User: What is the starting design, and how does it sit on its target?

Expert: It is a nanobody against a VapC family toxin from a Candidatus Woesearchaeota archaeon.

Target: MNEYFFDTFALVEINRGNPSYLKYKTSKFVTTLLNLMEFYNVLLREFDLVRSSSEFDFYLGGCVEITPEVIKEAVEFRIRINRNSKFRISYVDAIGYVISQALGIKFLTGDEAFRNIENVEFVK

Starting nanobody: QVQLVESGGGLVQAGGSLRLSCAASGFTVSSYLMAWYRQAPGKEREWVAAIFSQRDTTKYADSVKGRFTISRDNAKNTVYLQMNSLKPEDTAVYYCYVLADRTYWGQGTQVTVSA

Predicted structure:
Amino acid sequence: MNEYFFDTFALVEINRGNPSYLKYKTSKFVTTLLNLMEFYNVLLREFDLVRSSSEFDFYLGGCVEITPEVIKEAVEFRIRINRNSKFRISYVDAIGYVISQALGIKFLTGDEAFRNIENVEFVK
Amino acid sequence: QVQLVESGGGLVQAGGSLRLSCAASGFTVSSYLMAWYRQAPGKEREWVAAIFSQRDTTKYADSVKGRFTISRDNAKNTVYLQMNSLKPEDTAVYYCYVLADRTYWGQGTQVTVSA
Repeated sequence: MNEYFFDTFALVEINRGNPSYLKYKTSKFVTTLLNLMEFYNVLLREFDLVRSSSEFDFYLGGCVEITPEVIKEAVEFRIRINRNSKFRISYVDAIGYVISQALGIKFLTGDEAFRNIENVEFVK
Repeated sequence: QVQLVESGGGLVQAGGSLRLSCAASGFTVSSYLMAWYRQAPGKEREWVAAIFSQRDTTKYADSVKGRFTISRDNAKNTVYLQMNSLKPEDTAVYYCYVLADRTYWGQGTQVTVSA
């Protein structure tokens, strides 16, 4: 069974029941508390506090630590990629992508900035 | 121009050791996340080990943990994979990888482990 890094886009689409994401609902996954922070912001626009908290808590078991080494690598990567692209990736995206590369798993996203980046599972 | 050239592969008996080298040009190995991947016949490329640009922090796939060591020599601008206690299932083409403004790969070196 394949393992994926769920970025915020993926978390949102899985929660909304996007058919393209159905097979990832049962996948092994990792994410970070920063992705869950962004996800919770979306949940609060759609649900009450009880349900939003419950949906947030469902993904806690997949959170991996954001180490100083990951942060430094991610910020340096973000600077490099943003110089060479019309798309700007966020700090949260860069952290997630670097974690995925350091763990040898695919980065699951539908963000256009990642469409042509290697080791990305691009799904809309 | 970024270039990665792997060497050190070969035929080795199970239980033996090999050291793979990845000579880099066009960038400094100490400044980037680097990794080794491998691809066995009929299988997808699989991640083996990674080394961060900072403090030489390393990560390993469970299948190789305790047997393989990734390292680098900044003076030679080279990354290594020391492979000990080799098993037939370690047979694959081994690829060097760097994460810069995008991913870059070497051409690979064959490792064959006989029973």

Numbering runs sequentially along each chain. The nanobody covers a mostly helical patch. Its CDR1 and CDR2 gather around target E69, E73 and A102, CDR3 reaches target F77, R80 and E118, and framework W47 lies against target A102, L103 and G104. Every structure here, and every gain, loss or lack of change, is computed rather than measured.

User: What does S53→E do in the nanobody?

Expert: It is predicted to destabilize the complex greatly. In CDR2, S53 hydrogen-bonds to target E73 through both backbone and side chain. The variant has no reliable placement, plausibly because glutamate puts one negative charge beside another.

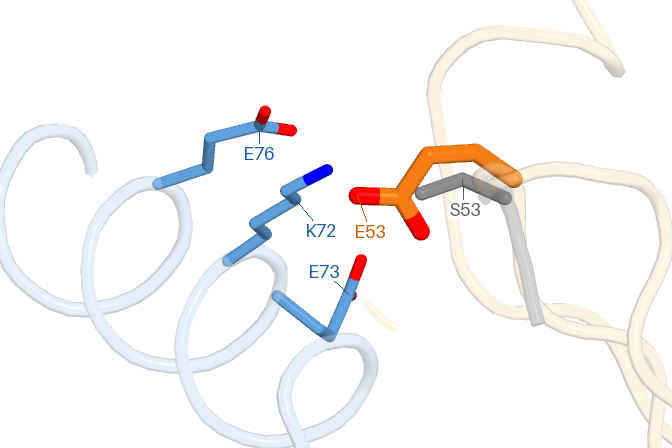
S53→E near target K72, E73 and E76, with old side chains gray, new ones orange and target residues blue. The close-ups each come from a single predicted structure, whose polar contacts are dashed; some don't hold up in repeat predictions, and the text doesn't count them.

User: And L99→I + T103→I in CDR3?

Expert: Predicted binding is sharply reduced. L99 nestles against target F77, Y97 and Q101, its backbone bonding to R80, while T103 hydrogen-bonds to target E118. The pose becomes uncertain, and this pair alone cannot show which replacement is responsible.

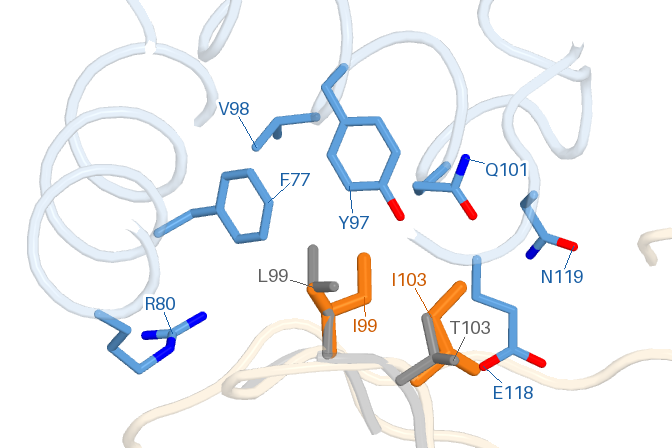
L99→I + T103→I near target F77, R80 and E118.

User: What about L33→G + S53→T + R55→I?

Expert: Predicted binding is greatly reduced, leaving no dependable pose. CDR1's L33 rests against target E73 and A102, with a backbone bond to E73. Glycine may leave a cavity there, and threonine may crowd serine's site. R55 only grazes target E69.

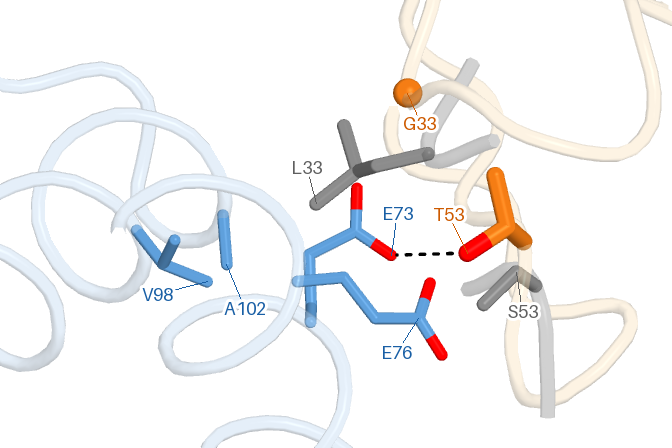
L33→G + S53→T near target E73 and A102.

User: How does A50→F + F52→Y + R55→E fare?

Expert: The trio is predicted to destabilize the complex severely, and its placement is unresolved. In CDR2, A50 and F52 both touch target A102, and F52 also meets E69 and V70. Extra bulk may not fit, and E55 could repel target E69.

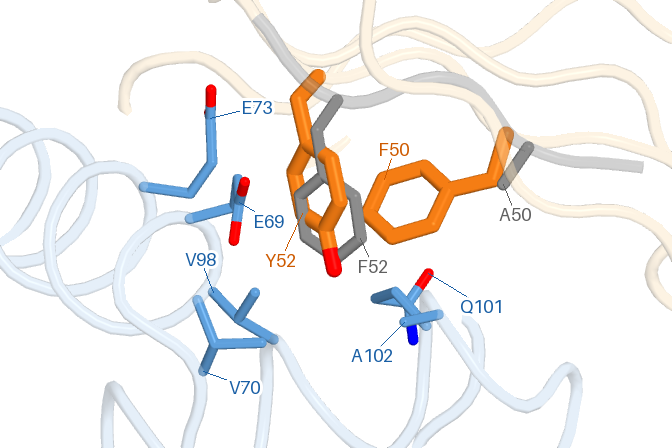
F52→Y + A50→F near target E69, V70 and A102.

User: What happens with L33→H?

Expert: Predicted binding is much reduced, with no trustworthy pose. Polar histidine may be a poor substitute where leucine covers the methyl group of target A102 and the stem of E73.

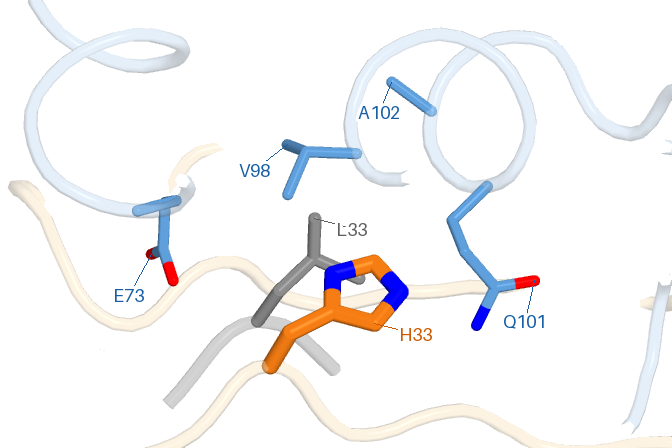
L33→H near target E73 and A102.

User: And L99→W?

Expert: This is predicted to destabilize the complex strongly. No clear arrangement emerges, and the large indole probably overfills leucine's space between target F77, Y97 and Q101.

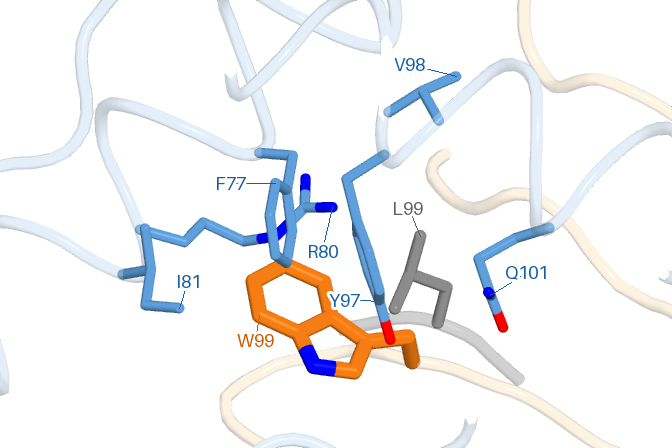
L99→W overlaid on the parent's pose, near target F77, Y97 and Q101.

User: What comes of L33→V + S53→N + D101→E?

Expert: Predicted binding is steeply reduced, and the docking is uncertain. Both residues bonded to target E73 change together, possibly spoiling that fit. Nanobody D101 only brushes the area around target R80, but its share cannot be separated.

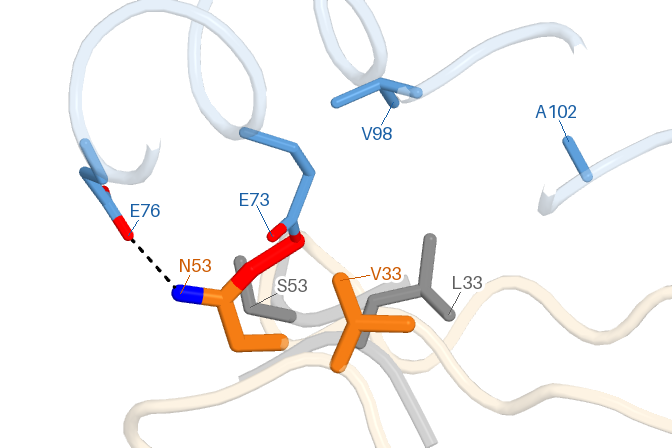
L33→V + S53→N near target E73 and A102.

User: How about L33→R + S53→E + L99→P?

Expert: The combination is predicted to destabilize the complex greatly, with no credible pose. S53→E is already damaging alone. Arginine also brings charge to leucine's nonpolar contact with target A102, and proline may distort the backbone that bonds to target R80.

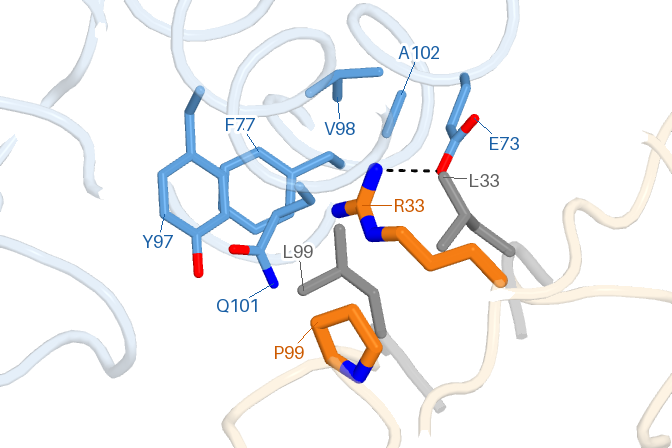
L99→P + L33→R near target E73, F77 and A102.

User: What does S31→I + Q54→T give?

Expert: Predicted binding is reduced. CDR1's S31 skims target E76, and CDR2's Q54 leans against target K72. The variant cannot be placed with confidence, which these peripheral contacts do not readily explain.

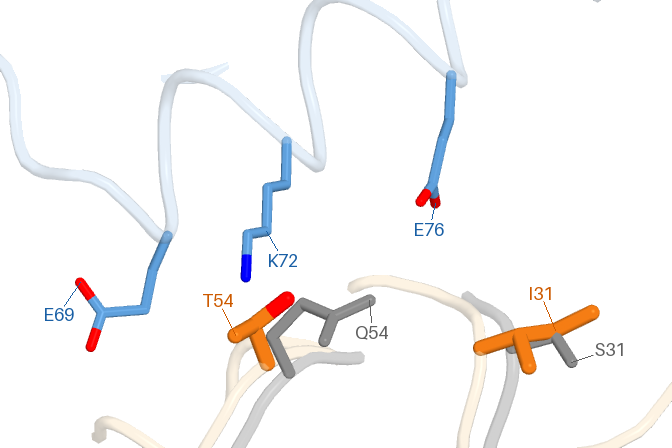
Q54→T + S31→I near target K72 and E76.

User: And T103→I alone?

Expert: It is predicted to stabilize the complex substantially, and this variant becomes the parent sequence. Threonine's hydrogen bond to target E118 goes, but isoleucine lies against both E118 and N119. Broader packing seems to outweigh the bond. This also implicates L99→I in the earlier pair.

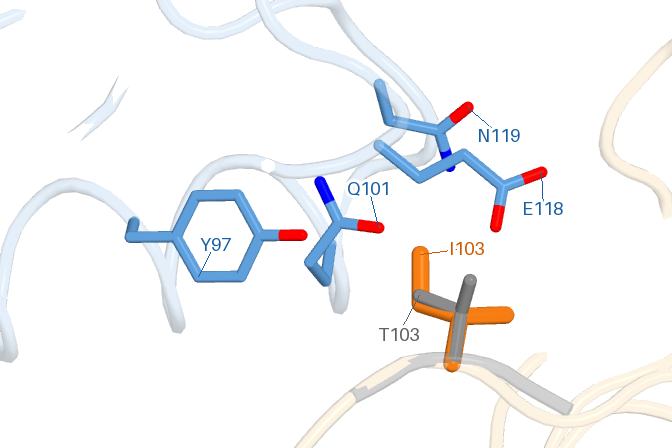
T103→I near target E118 and N119.

User: What does L33→I + Q54→F + R55→G do to that parent?

Expert: Predicted binding is heavily reduced. F54 gains contact with target E69, K72 and E76, and G55 removes a positive charge near K72. However, I33 loses leucine's backbone bond to target E73 and its contact with Q101, which may outweigh both.

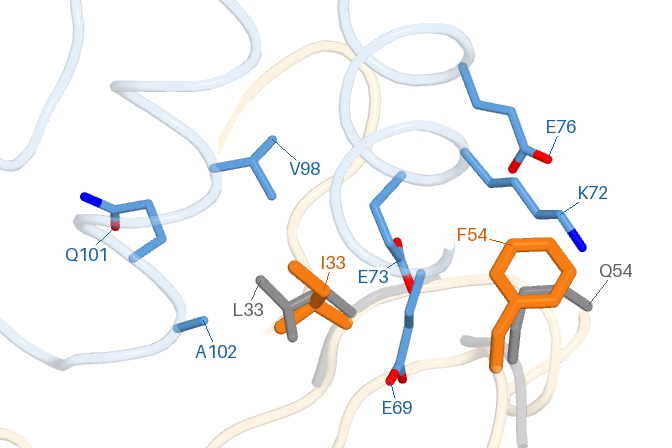
Q54→F + L33→I near target K72, E73 and Q101.

User: What about the nanobody's Y97→E?

Expert: That is predicted to destabilize the complex. This CDR3 tyrosine hydrogen-bonds to target Q101, which the shorter glutamate scarcely reaches. Nanobody I103 also loses contact with target N119, suggesting that the ring supports nearby packing.

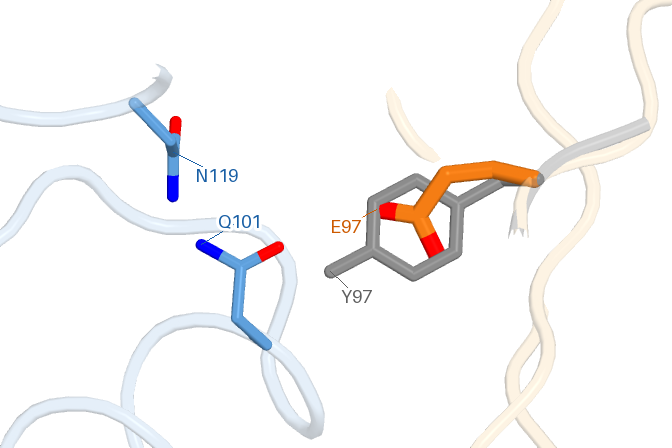
Nanobody Y97→E near target Q101 and N119.

User: And S53→K + T57→S?

Expert: Predicted binding is reduced. K53 makes a salt bridge with target E76 but gives up both hydrogen bonds to E73. In the same loop, S57 still touches target E69 but lacks threonine's bond to it. One charge pair apparently cannot compensate.

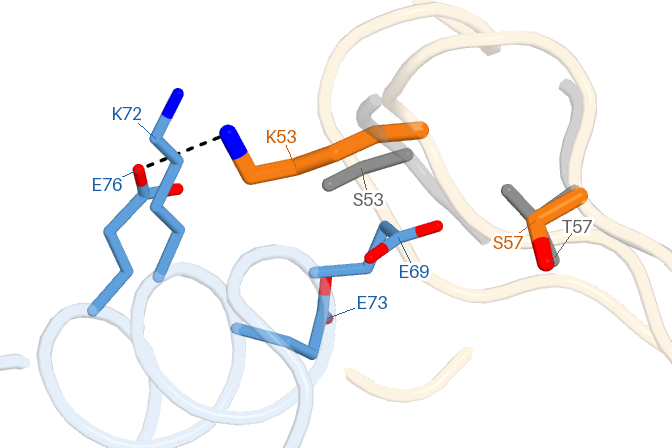
S53→K + T57→S near target E69, E73 and E76.

User: How does Y32→V + F52→A turn out?

Expert: It is predicted to destabilize the complex severely. V32 hardly reaches target R80, where the CDR1 tyrosine rests, and A52 abandons phenylalanine's contacts with target E69, V70 and A102. Nanobody L33 loses its packing against E73 too. Removing both rings probably hollows out the interface.

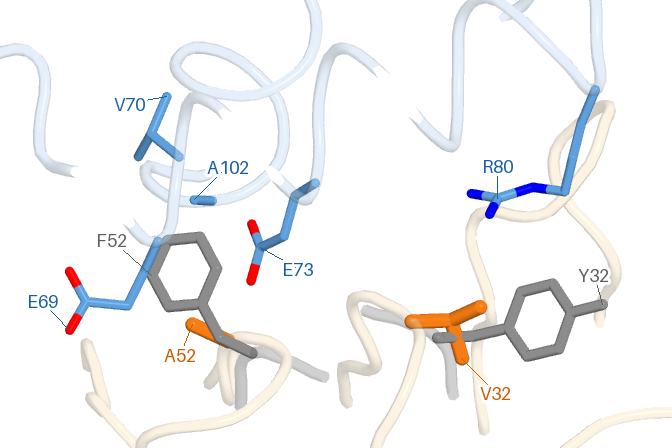
F52→A + Y32→V near target V70, R80 and A102.

User: What follows from L33→F + Q54→R + A100→M?

Expert: Predicted binding is improved, making this the parent sequence. F33 keeps the backbone bond and packing at target E73 and Q101 while adding A102. R54 turns a glancing contact into a salt bridge with target E76, and M100 retains alanine's backbone bond to target R80. The gains appear to outweigh two lost contacts, L99 with target Q101 and I103 with target N119, though no single replacement can be credited.

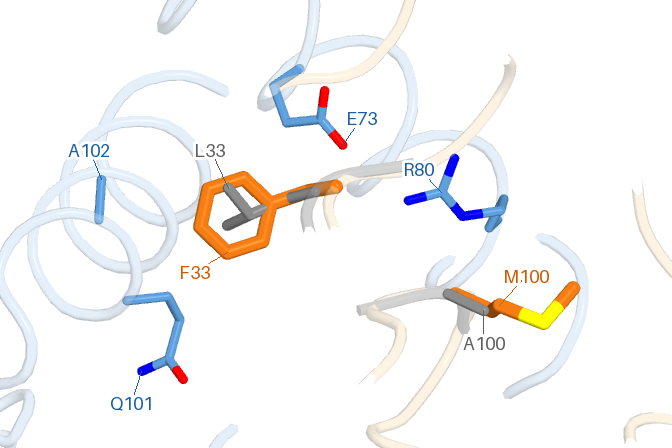
L33→F + A100→M near target E73, R80 and A102.

User: And F33→W + I103→D?

Expert: The pair is predicted to destabilize the complex greatly, leaving the pose in doubt. Tryptophan may be too large for phenylalanine's place between target E73, Q101 and A102, while aspartate would face the like charge of target E118.

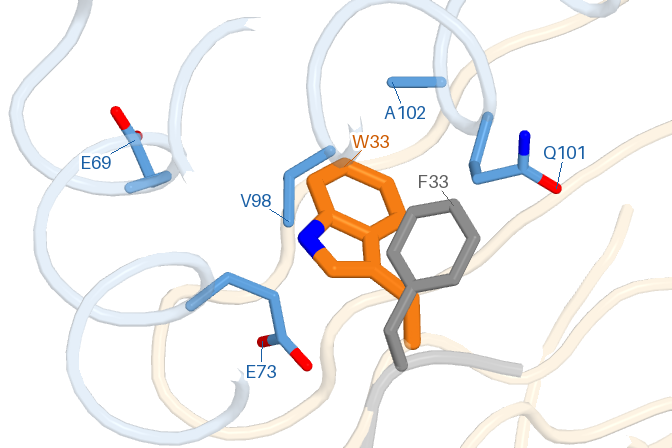
F33→W overlaid on the parent's pose, near target E73, Q101 and A102.

User: What about R55→G + D56→S?

Expert: Predicted binding is improved, and both replacements enter the parent sequence. R55 only grazes target E69, and D56, G55 and S56 make no persistent target contact. The contacts therefore do not explain the gain, though CDR2 might settle more easily.

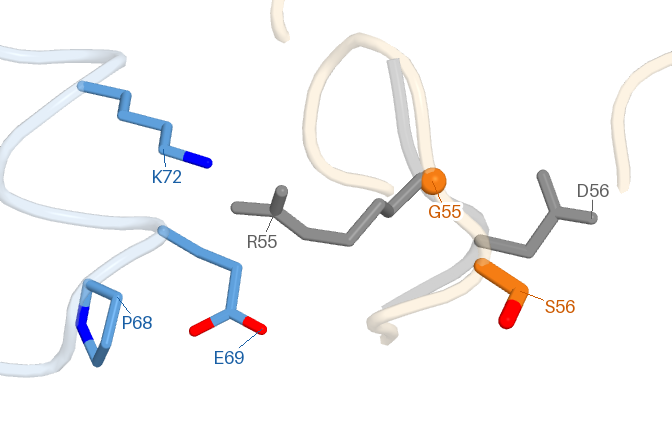
R55→G + D56→S near target P68, E69 and K72.

User: What does S53→G + I103→Y do?

Expert: Predicted binding is greatly reduced. Glycine loses both hydrogen bonds to target E73, a likely cost. Tyrosine still contacts target E118, but framework Y37 loses a hydrogen bond to target N119, so the ring may contribute too.

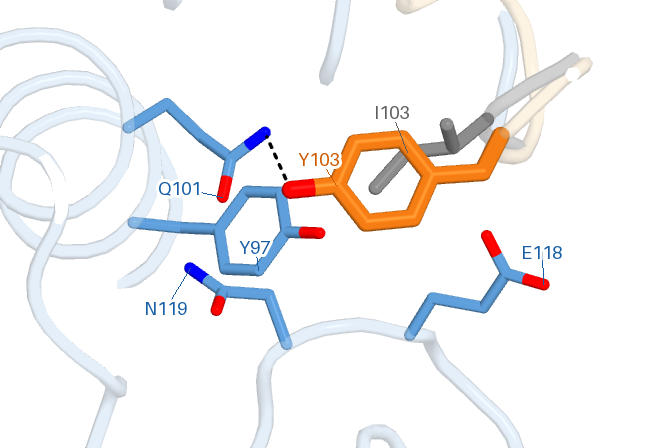
I103→Y near target E118 and N119.

User: Which design comes out best overall?

Expert: The one carrying L33→F + Q54→R + R55→G + D56→S + A100→M + T103→I. Its predicted binding is greatly improved over the start, and its modelled interface is confident.

Final nanobody: QVQLVESGGGLVQAGGSLRLSCAASGFTVSSYFMAWYRQAPGKEREWVAAIFSRGSTTKYADSVKGRFTISRDNAKNTVYLQMNSLKPEDTAVYYCYVLMDRIYWGQGTQVTVSA

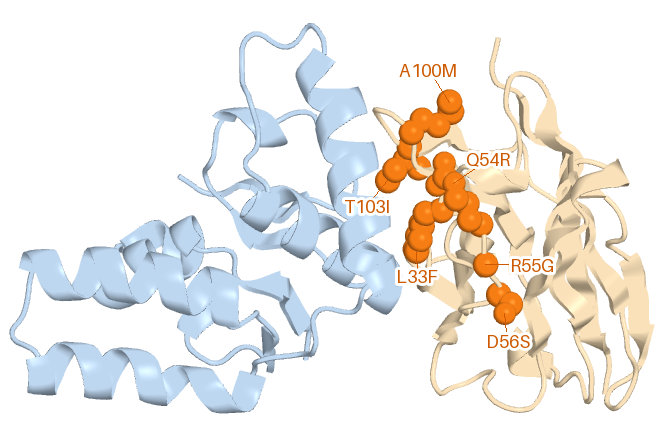
The final complex, with the target pale blue, the nanobody pale orange and changed side chains as orange spheres.

User: So what does this target want from a binder?

Expert: The predictions favor a small hydrogen-bonding serine at nanobody position 53, facing target E73, with phenylalanines at 33 and 52 covering target A102. In CDR3, they favor leucine at 99 against target F77 and Y97, tyrosine at 97 reaching target Q101, and nonpolar isoleucine at 103 beside target E118.

The best design also keeps Y32 and the CDR3 backbone against target R80, T57 bonded to target E69, and framework contacts from Y37, W47 and W105. Arginine at 54 pairing with target E76 and small neutral residues at 55 and 56 are favored, though only as parts of combinations.

The predictions argue against acidic side chains facing target E73 or E118, histidine at 33, reshaping leucine 99, stripping the contacting aromatic rings, and giving up the hydrogen bonds to target E73.